Q: The target is a polyketide cyclase from Fusarium: MSRTLIYTLTQELDYDIEEVWSIFSKFDDVAAWSPMVVQCTTDGEGIGSVRYAVTDSGARFNEKLEILDQESHIISYSFEEPVPFPVIGLYGMQHLEAIEPGKTHLTWTAEAESIDEEVKDTVGQQTQGLVKASLAGLVELLGKRQEVVQN

The starting binder is: SSDDYSASFLDFFLFWVLQYYGGGFSGREADEIVREFRREYPDPTADDLLEFIRRVFEERYGDDFDEDAFEQADKDLRAYVRVFDRREREAQ

Predicted complex (target, then binder):
């Protein structure tokens, strides 16, 4: 139950909460928006399902869906071993809140069940960098979807 | 196995260094450089990786090479290796 917080990233997005949520809530569709993910397959559906992501560097991330709360707009996932970081029990969470129509506040956190102090800051920088790259892909996808709707 | 664990980790660490510590490398460039590393060092060590990173940075930046960024990458990689090795010993 006790987890150590590695980082918290916050971002305002100029999109309605349901537009953003429609991307995050599709757990098996991460390759559509995260630029590092070149392949993703899924075993199961809903909570407890696992997505198997392969990055362009060949690294593999197997992530189990833990929380999918449609009312609170919270999604979270745990990482199966191994991961390419010296961490045990890596856990990610995205929480969306509507600020006003067309504006969404995103909180994206990473936690670990166990992490050595000597590597904590570095793991935090690495995992936060992956999240920032994924966020850039998310914004690109949201922009494309608006163009399609206008046509 | 420690070999699979170490090899996968070193490739990802190189990709990360090119994207974050050095800057200026695109994802495509970083991917190509990682493939080159694997060809040149089929059974790499951390020292091999650090030597390779320095060579790549020197080729790209020459005299503008950021020694502090390289030293930070060196320290971070060695810390990762120490933690991975400790865990492996404790799991036995």
């Amino acid at each position: 139950m006790s987890r150590t917080l590695i980082y918290t990233l916050t971002q305002e997005l100029d999109y309605d909460i349901e537009e953003v949520w429609s991307i995050f809530s599709k757990f098996d569709d991460v390759a559509a928006w995260s630029p590092m993910v070149v392949q993703c397959t899924t075993d199961g559906e809903g909570i407890g399902s696992v997505r198997y992501a392969v990055t362009d560097s060949g690294a593999r991330f197997n992530e189990k869906l833990e929380i999918l709360d449609q009312e609170s707009h919270i999604i979270s996932y745990s990482f199966e071993e191994p991961v390419p970081f010296p961490v045990i029990g890596l856990y990610g969470m995205q929480h969306l809140e509507a600020i006003e129509p067309g504006k969404t506040h995103l909180t994206w956190t990473a936690e670990a069940e166990s992490i050595d102090e000597e590597v904590k800051d570095t793991v935090g920088q690495q995992t936060q960098g992956l999240v920032k790259a994924s966020l850039a892909g998310l914004v690109e996808l949201l922009g494309k979807r608006q163009e399609v709707v206008q046509n | 196995s420690s070999d699979d664990y170490s090899a996968s980790f070193l490739d990802f660490f190189l990709f990360w260094v090119l994207q974050y510590y050095g800057g200026g490398f695109s994802g495509r460039e970083a991917d190509e450089i990682v493939r080159e590393f694997r060809r040149e060092y089929p059974d790499p060590t951390a020292d091999d990786l650090l030597e390779f990173i320095r060579r790549v940075f020197e080729e790209r930046y020459g005299d503008d090479f950021d020694e502090d960024a390289f030293e930070q990458a060196d320290k971070d990689l060695r810390a990762y290796v120490r933690v991975f090795d400790r865990r492996e010993r404790e799991a036995q």

A: All structures and binding changes here are computed predictions, not experimental observations.

Q: In the first round, is the binder's Y80->L variant likely to gain or lose affinity?

A: Likely to lose it, so the baseline stays. Y80, on helix 4, packs against target P86, V119, T122, V123 and Q126, and hydrogen-bonds to Q126 and the V123 backbone. Leucine, shorter and without a hydroxyl, keeps only P86, V119 and T122.

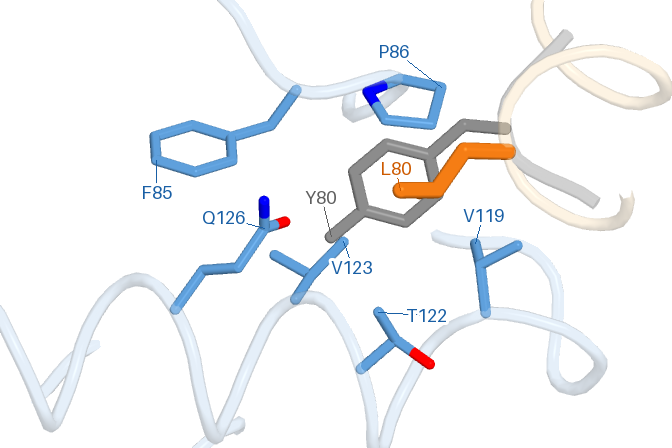
Y80->L near target P86, T122 and Q126, with the old side chain gray, the new one orange and target residues blue. Throughout, dashed lines are the polar contacts of just the one model drawn; the text goes by what most predictions agree on, which may be fewer bonds.

Q: Do Y21->R and R87->Y give the target a stronger partner?

A: Yes, a stronger one is predicted, and both carry forward. On helix 1, Y21 only grazes target T122, whereas arginine hydrogen-bonds to Q125. On helix 4, tyrosine gives up R87's hydrogen bonds to the backbone of target P86 and V87, but packs against P86, V87 and I88 and bonds to the D116 backbone. A ring plausibly suits these nonpolar loop residues, though either mutation could drive the gain.

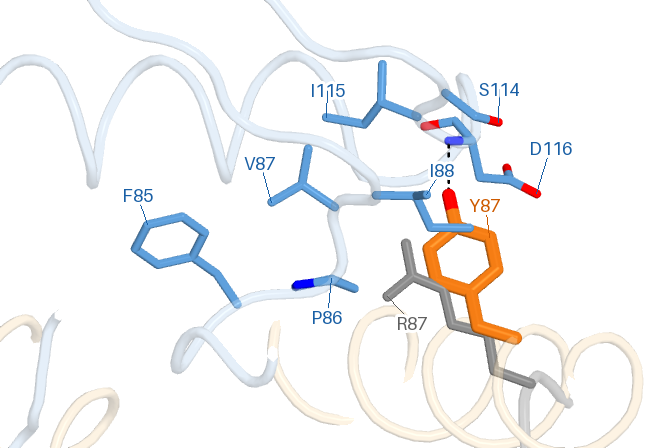
R87->Y beside target P86, V87, I88 and D116.

Q: Does F9->A hurt binding?

A: No, it is predicted to help and joins the baseline. Both side chains touch target P84 from helix 1. With alanine, binder Y5 also reaches P84 and binder D4 forms a salt bridge with target R60, although R21 loses Q125 and D76 loses T122. Less bulk may let the helix settle better.

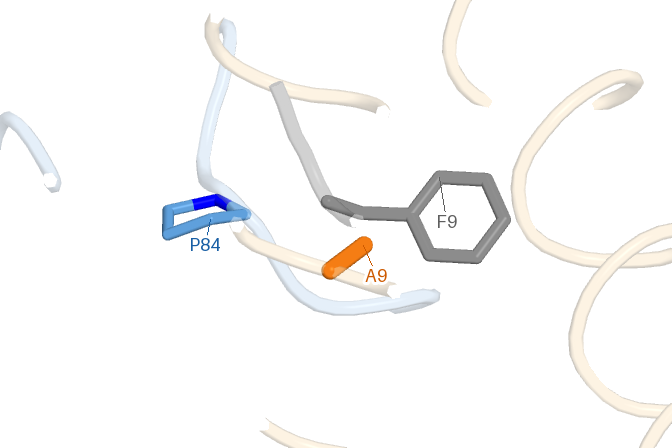
F9->A beside target P84.

Q: Does S6->R compromise binding?

A: No, it is a predicted improvement, and it is kept. Neither residue at this helix 1 position holds a lasting target contact, so the effect looks indirect. Binder Y5 gains a hydrogen bond to target N62 and Y87 reaches target S114, while binder D4 and S8 lose some packing.

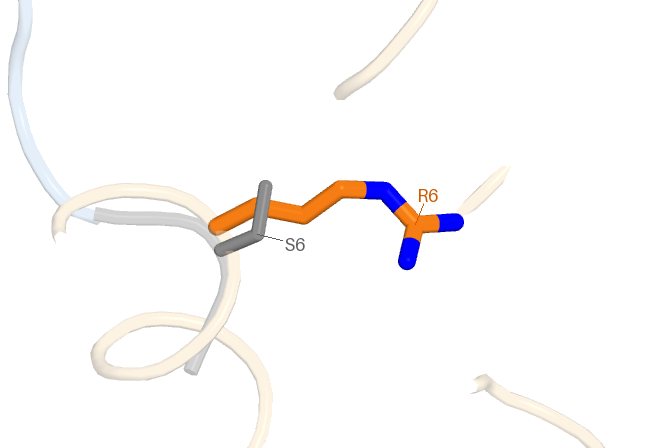
S6->R, with no target residue close enough to draw.

Q: Is binding better after D76->I?

A: It is predicted to be far worse, and the mutation is dropped. D76, on helix 4, has no stable target contact in the baseline, and the variant cannot be placed on the target with confidence, so contacts offer no explanation.

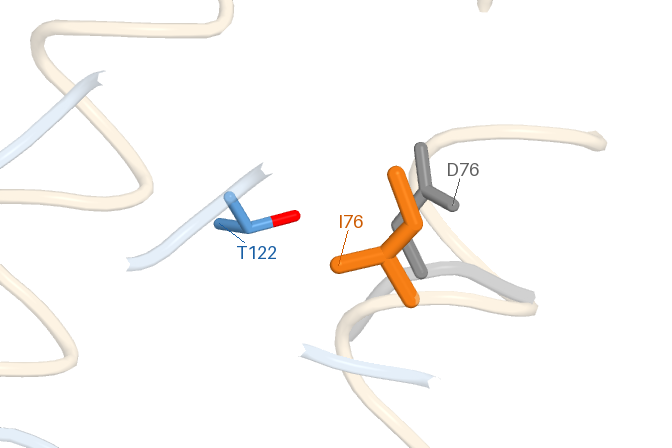
D76->I, laid onto the earlier design's pose, near target T122.

Q: Could D31->G cost the binder some grip?

A: Yes, the modelled grip loosens, so D31 stays. Neither residue makes a steady target contact from helix 2, but glycine's flexibility can destabilize a helix. That might explain why binder Y87 slips off target S114 and I115, even as helix 1 gains some contacts.

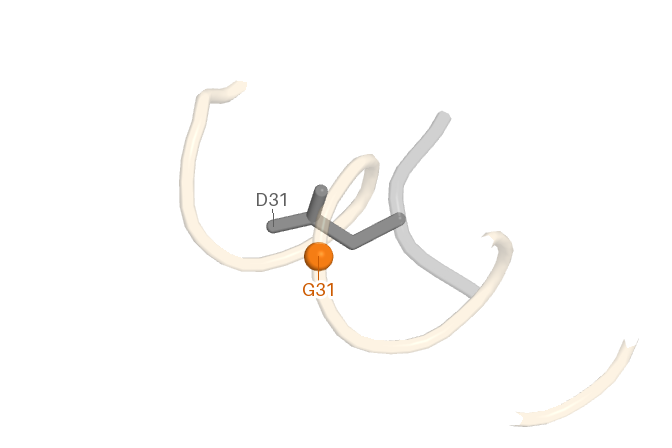
D31->G, with no target residue within drawing range.

Q: Are F12->L and R35->F together likely to gain or lose affinity?

A: Likely to lose it, and neither is kept. F12, on helix 1, fills a hydrophobic patch of target A59, F61, P84, F85 and L130. The smaller leucine reaches only P84 and F85, though its backbone still bonds to Q126. Position 35, on helix 2, has no lasting contact either way. The lost packing is the suspect, but this pair cannot prove it.

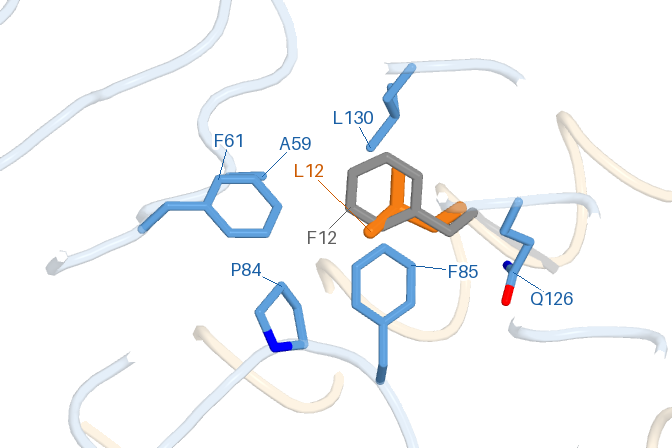
F12->L among target A59, F61, P84, F85 and L130.

Q: Do F12->Y and V83->I make a stronger partner?

A: No, an about equivalent one is predicted, so the baseline stands. Tyrosine's ring covers the same patch as phenylalanine's. At binder position 83, on helix 4, isoleucine meets target P86, D116 and V119 just as valine does. Both mutations preserve the side chain's character and its contacts.

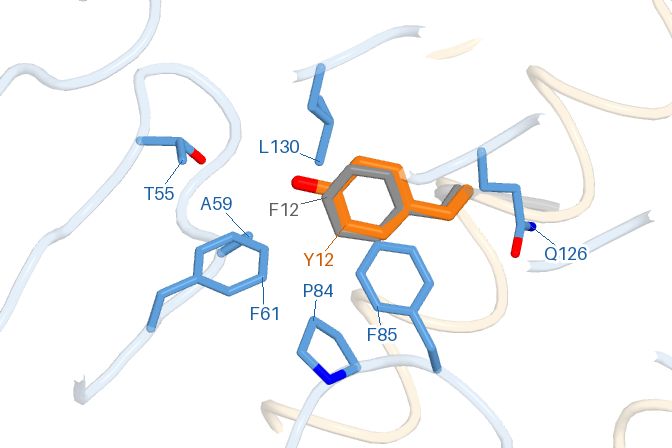
F12->Y among target A59, F61, P84, F85 and L130.

Q: Does A79->K hurt binding?

A: No, predicted binding is essentially unchanged, and A79 stays. Both residues rest against target E118 from helix 4. Lysine offers an opposite charge, but no salt bridge appears.

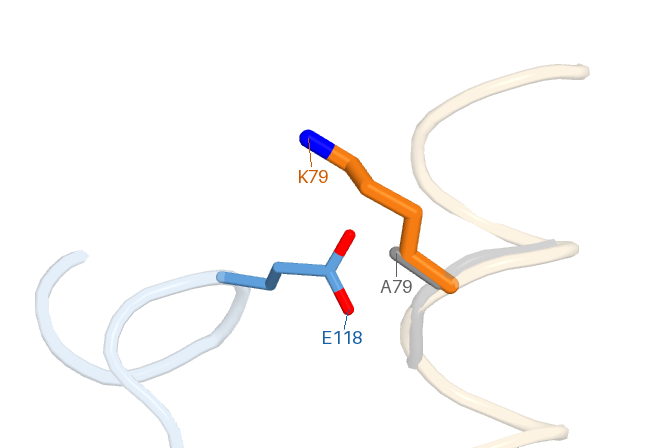
A79->K beside target E118.

Q: Does F12->I compromise binding?

A: Yes, in the prediction it does, so F12 remains. Isoleucine touches target P84, F85 and Q126 but misses A59, F61 and L130. Since leucine also falls short and tyrosine does not, the patch seems to need an aromatic ring's reach, beyond simple hydrophobicity.

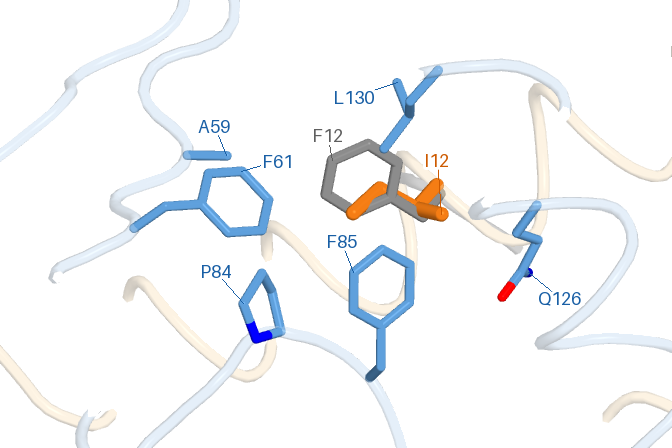
F12->I among target F61, P84, F85, Q126 and L130.

Q: Is binding better with D31->G and Y80->F?

A: No, it is predicted to be worse, and both are dropped. Phenylalanine keeps Y80's packing on target P86, T122 and Q126 but lacks the hydroxyl that bonds to Q126. Position 31 still has no steady contact. Because D31->G is unfavorable alone, the hydroxyl's share is uncertain.

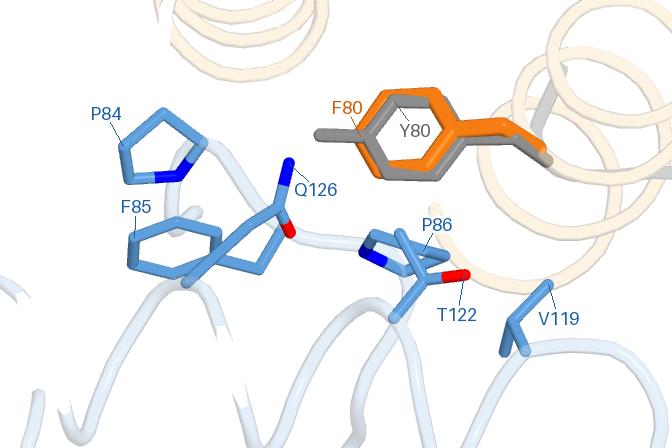
Y80->F near target P86, T122 and Q126.

Q: Could F12->L with A46->L cost some grip?

A: Yes, the predicted grip loosens greatly, and the baseline stays. Leucine 12 again loses target A59, F61 and L130. Position 46, on helix 3, has no lasting target contact before or after. Extra bulk there might disturb the binder's fold, but the contacts do not explain the size of the drop.

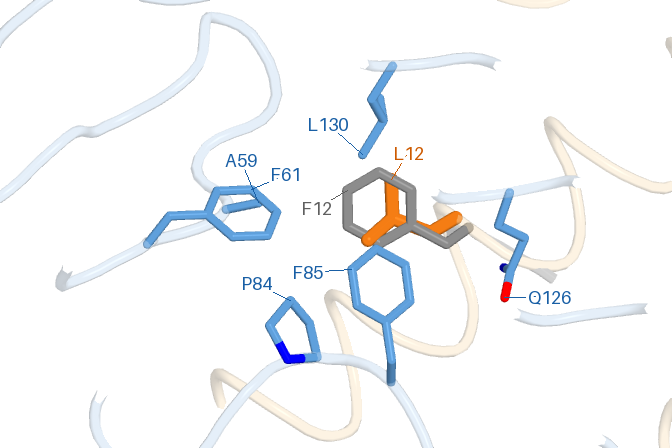
F12->L near target F61, P84, F85 and L130.

Q: Is R35->F alone likely to gain or lose affinity?

A: Likely neither, and it is not adopted. Neither side chain engages the target steadily, and a new contact between binder A91 and target E81 brings no clear benefit. This points to F12->L as the cause of their earlier joint loss.

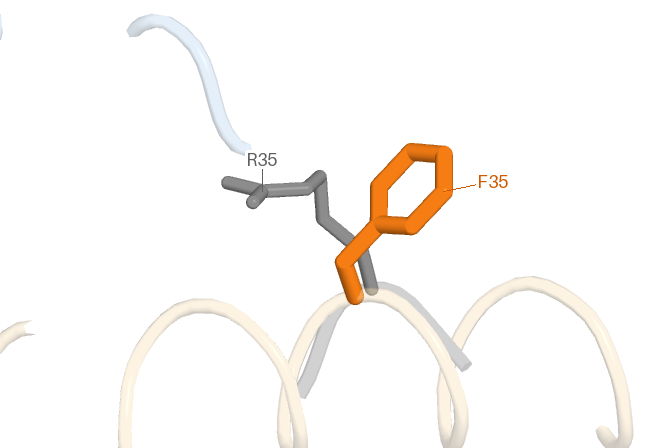
R35->F, with no target residue near enough to show.

Q: Do Y5->A and S8->D give the target a stronger partner?

A: No, a comparable one is predicted, so neither carries forward. On helix 1, Y5 packs against target R60, P82, V83 and P84 and hydrogen-bonds to N62, while alanine retains only P82. Aspartate keeps S8's contact with target A59 and adds P84. Either Y5 matters less than its contacts suggest, or D8 compensates.

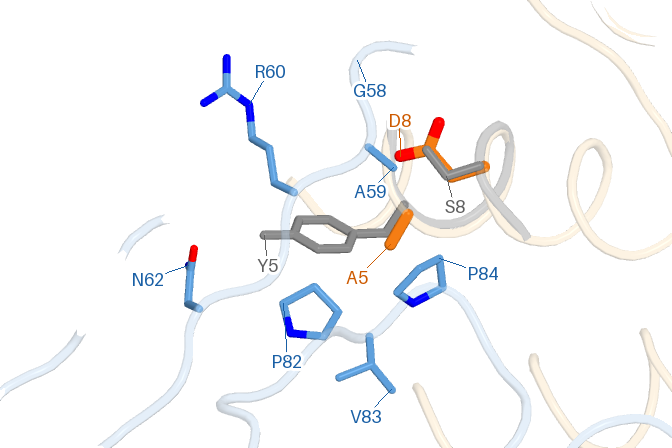
Y5->A and S8->D near target A59, R60, N62, P82 and P84.

Q: Does Y87->I hurt binding?

A: Yes, the predicted loss is large, so Y87 stays. Isoleucine still packs on target P86, V87 and I88, but loses S114, I115 and the hydrogen bond to the D116 backbone. Tyrosine's long, hydroxyl-tipped ring appears to matter because it spans both loops.

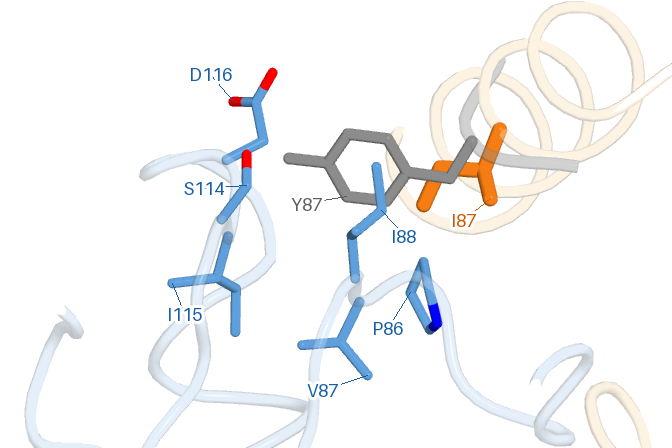
Y87->I near target P86, V87, I88, S114, I115 and D116.

Q: Does A9->I compromise binding?

A: Yes, severely in the prediction, so A9 stays. Isoleucine still touches target P84, but binder Y5 loses target R60, N62 and V83, while binder F12, W16 and Y20 gain contacts along the target helix around Q126. Bulk may shift helix 1, which fits alanine outperforming phenylalanine too.

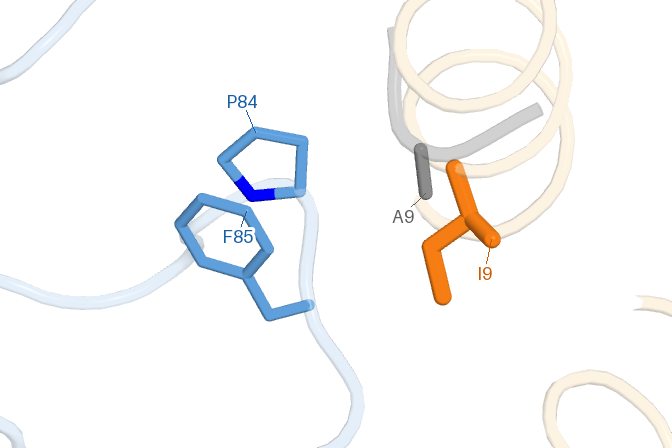
A9->I beside target P84 and F85.

Q: Which design comes out best overall?

A: The one carrying S6->R, F9->A, Y21->R and R87->Y, predicted to bind far better than the start, with a confidently modelled interface: SSDDYRASALDFFLFWVLQYRGGGFSGREADEIVREFRREYPDPTADDLLEFIRRVFEERYGDDFDEDAFEQADKDLRAYVRVFDRYEREAQ

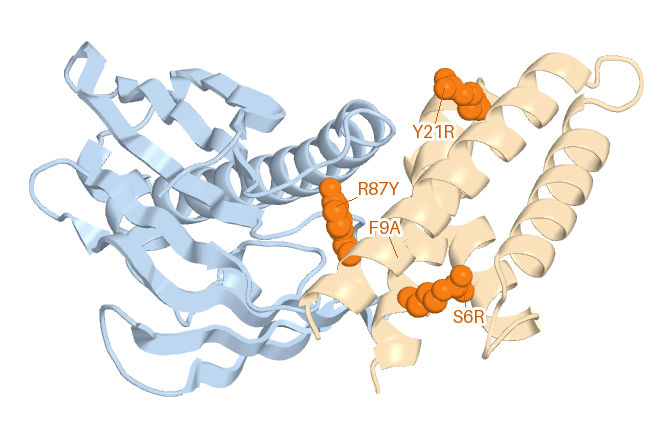
The final complex, with the target pale blue, the binder pale orange and side chains that differ from the start as orange spheres.

Q: What does this target want from a binder?

A: The predictions favor helices 1 and 4 gripping the target's P84 to I88 loop and its surroundings. Three binder aromatics stand out: phenylalanine, or probably tyrosine, at 12 for the patch around target F61 and L130; tyrosine at 80 against target P86 and Q126; and tyrosine at 87 reaching from target I88 to D116. Position 9 does best small, and arginine at 6 seems to help indirectly. Binder D4, R82 and R86 form salt bridges with target R60, E118 and D116 respectively, though their value is untested.

The predictions disfavor branched aliphatic side chains in place of those aromatics, bulk at 9, glycine at 31 and isoleucine at 76. Those last two show that a position can matter without steadily touching the target.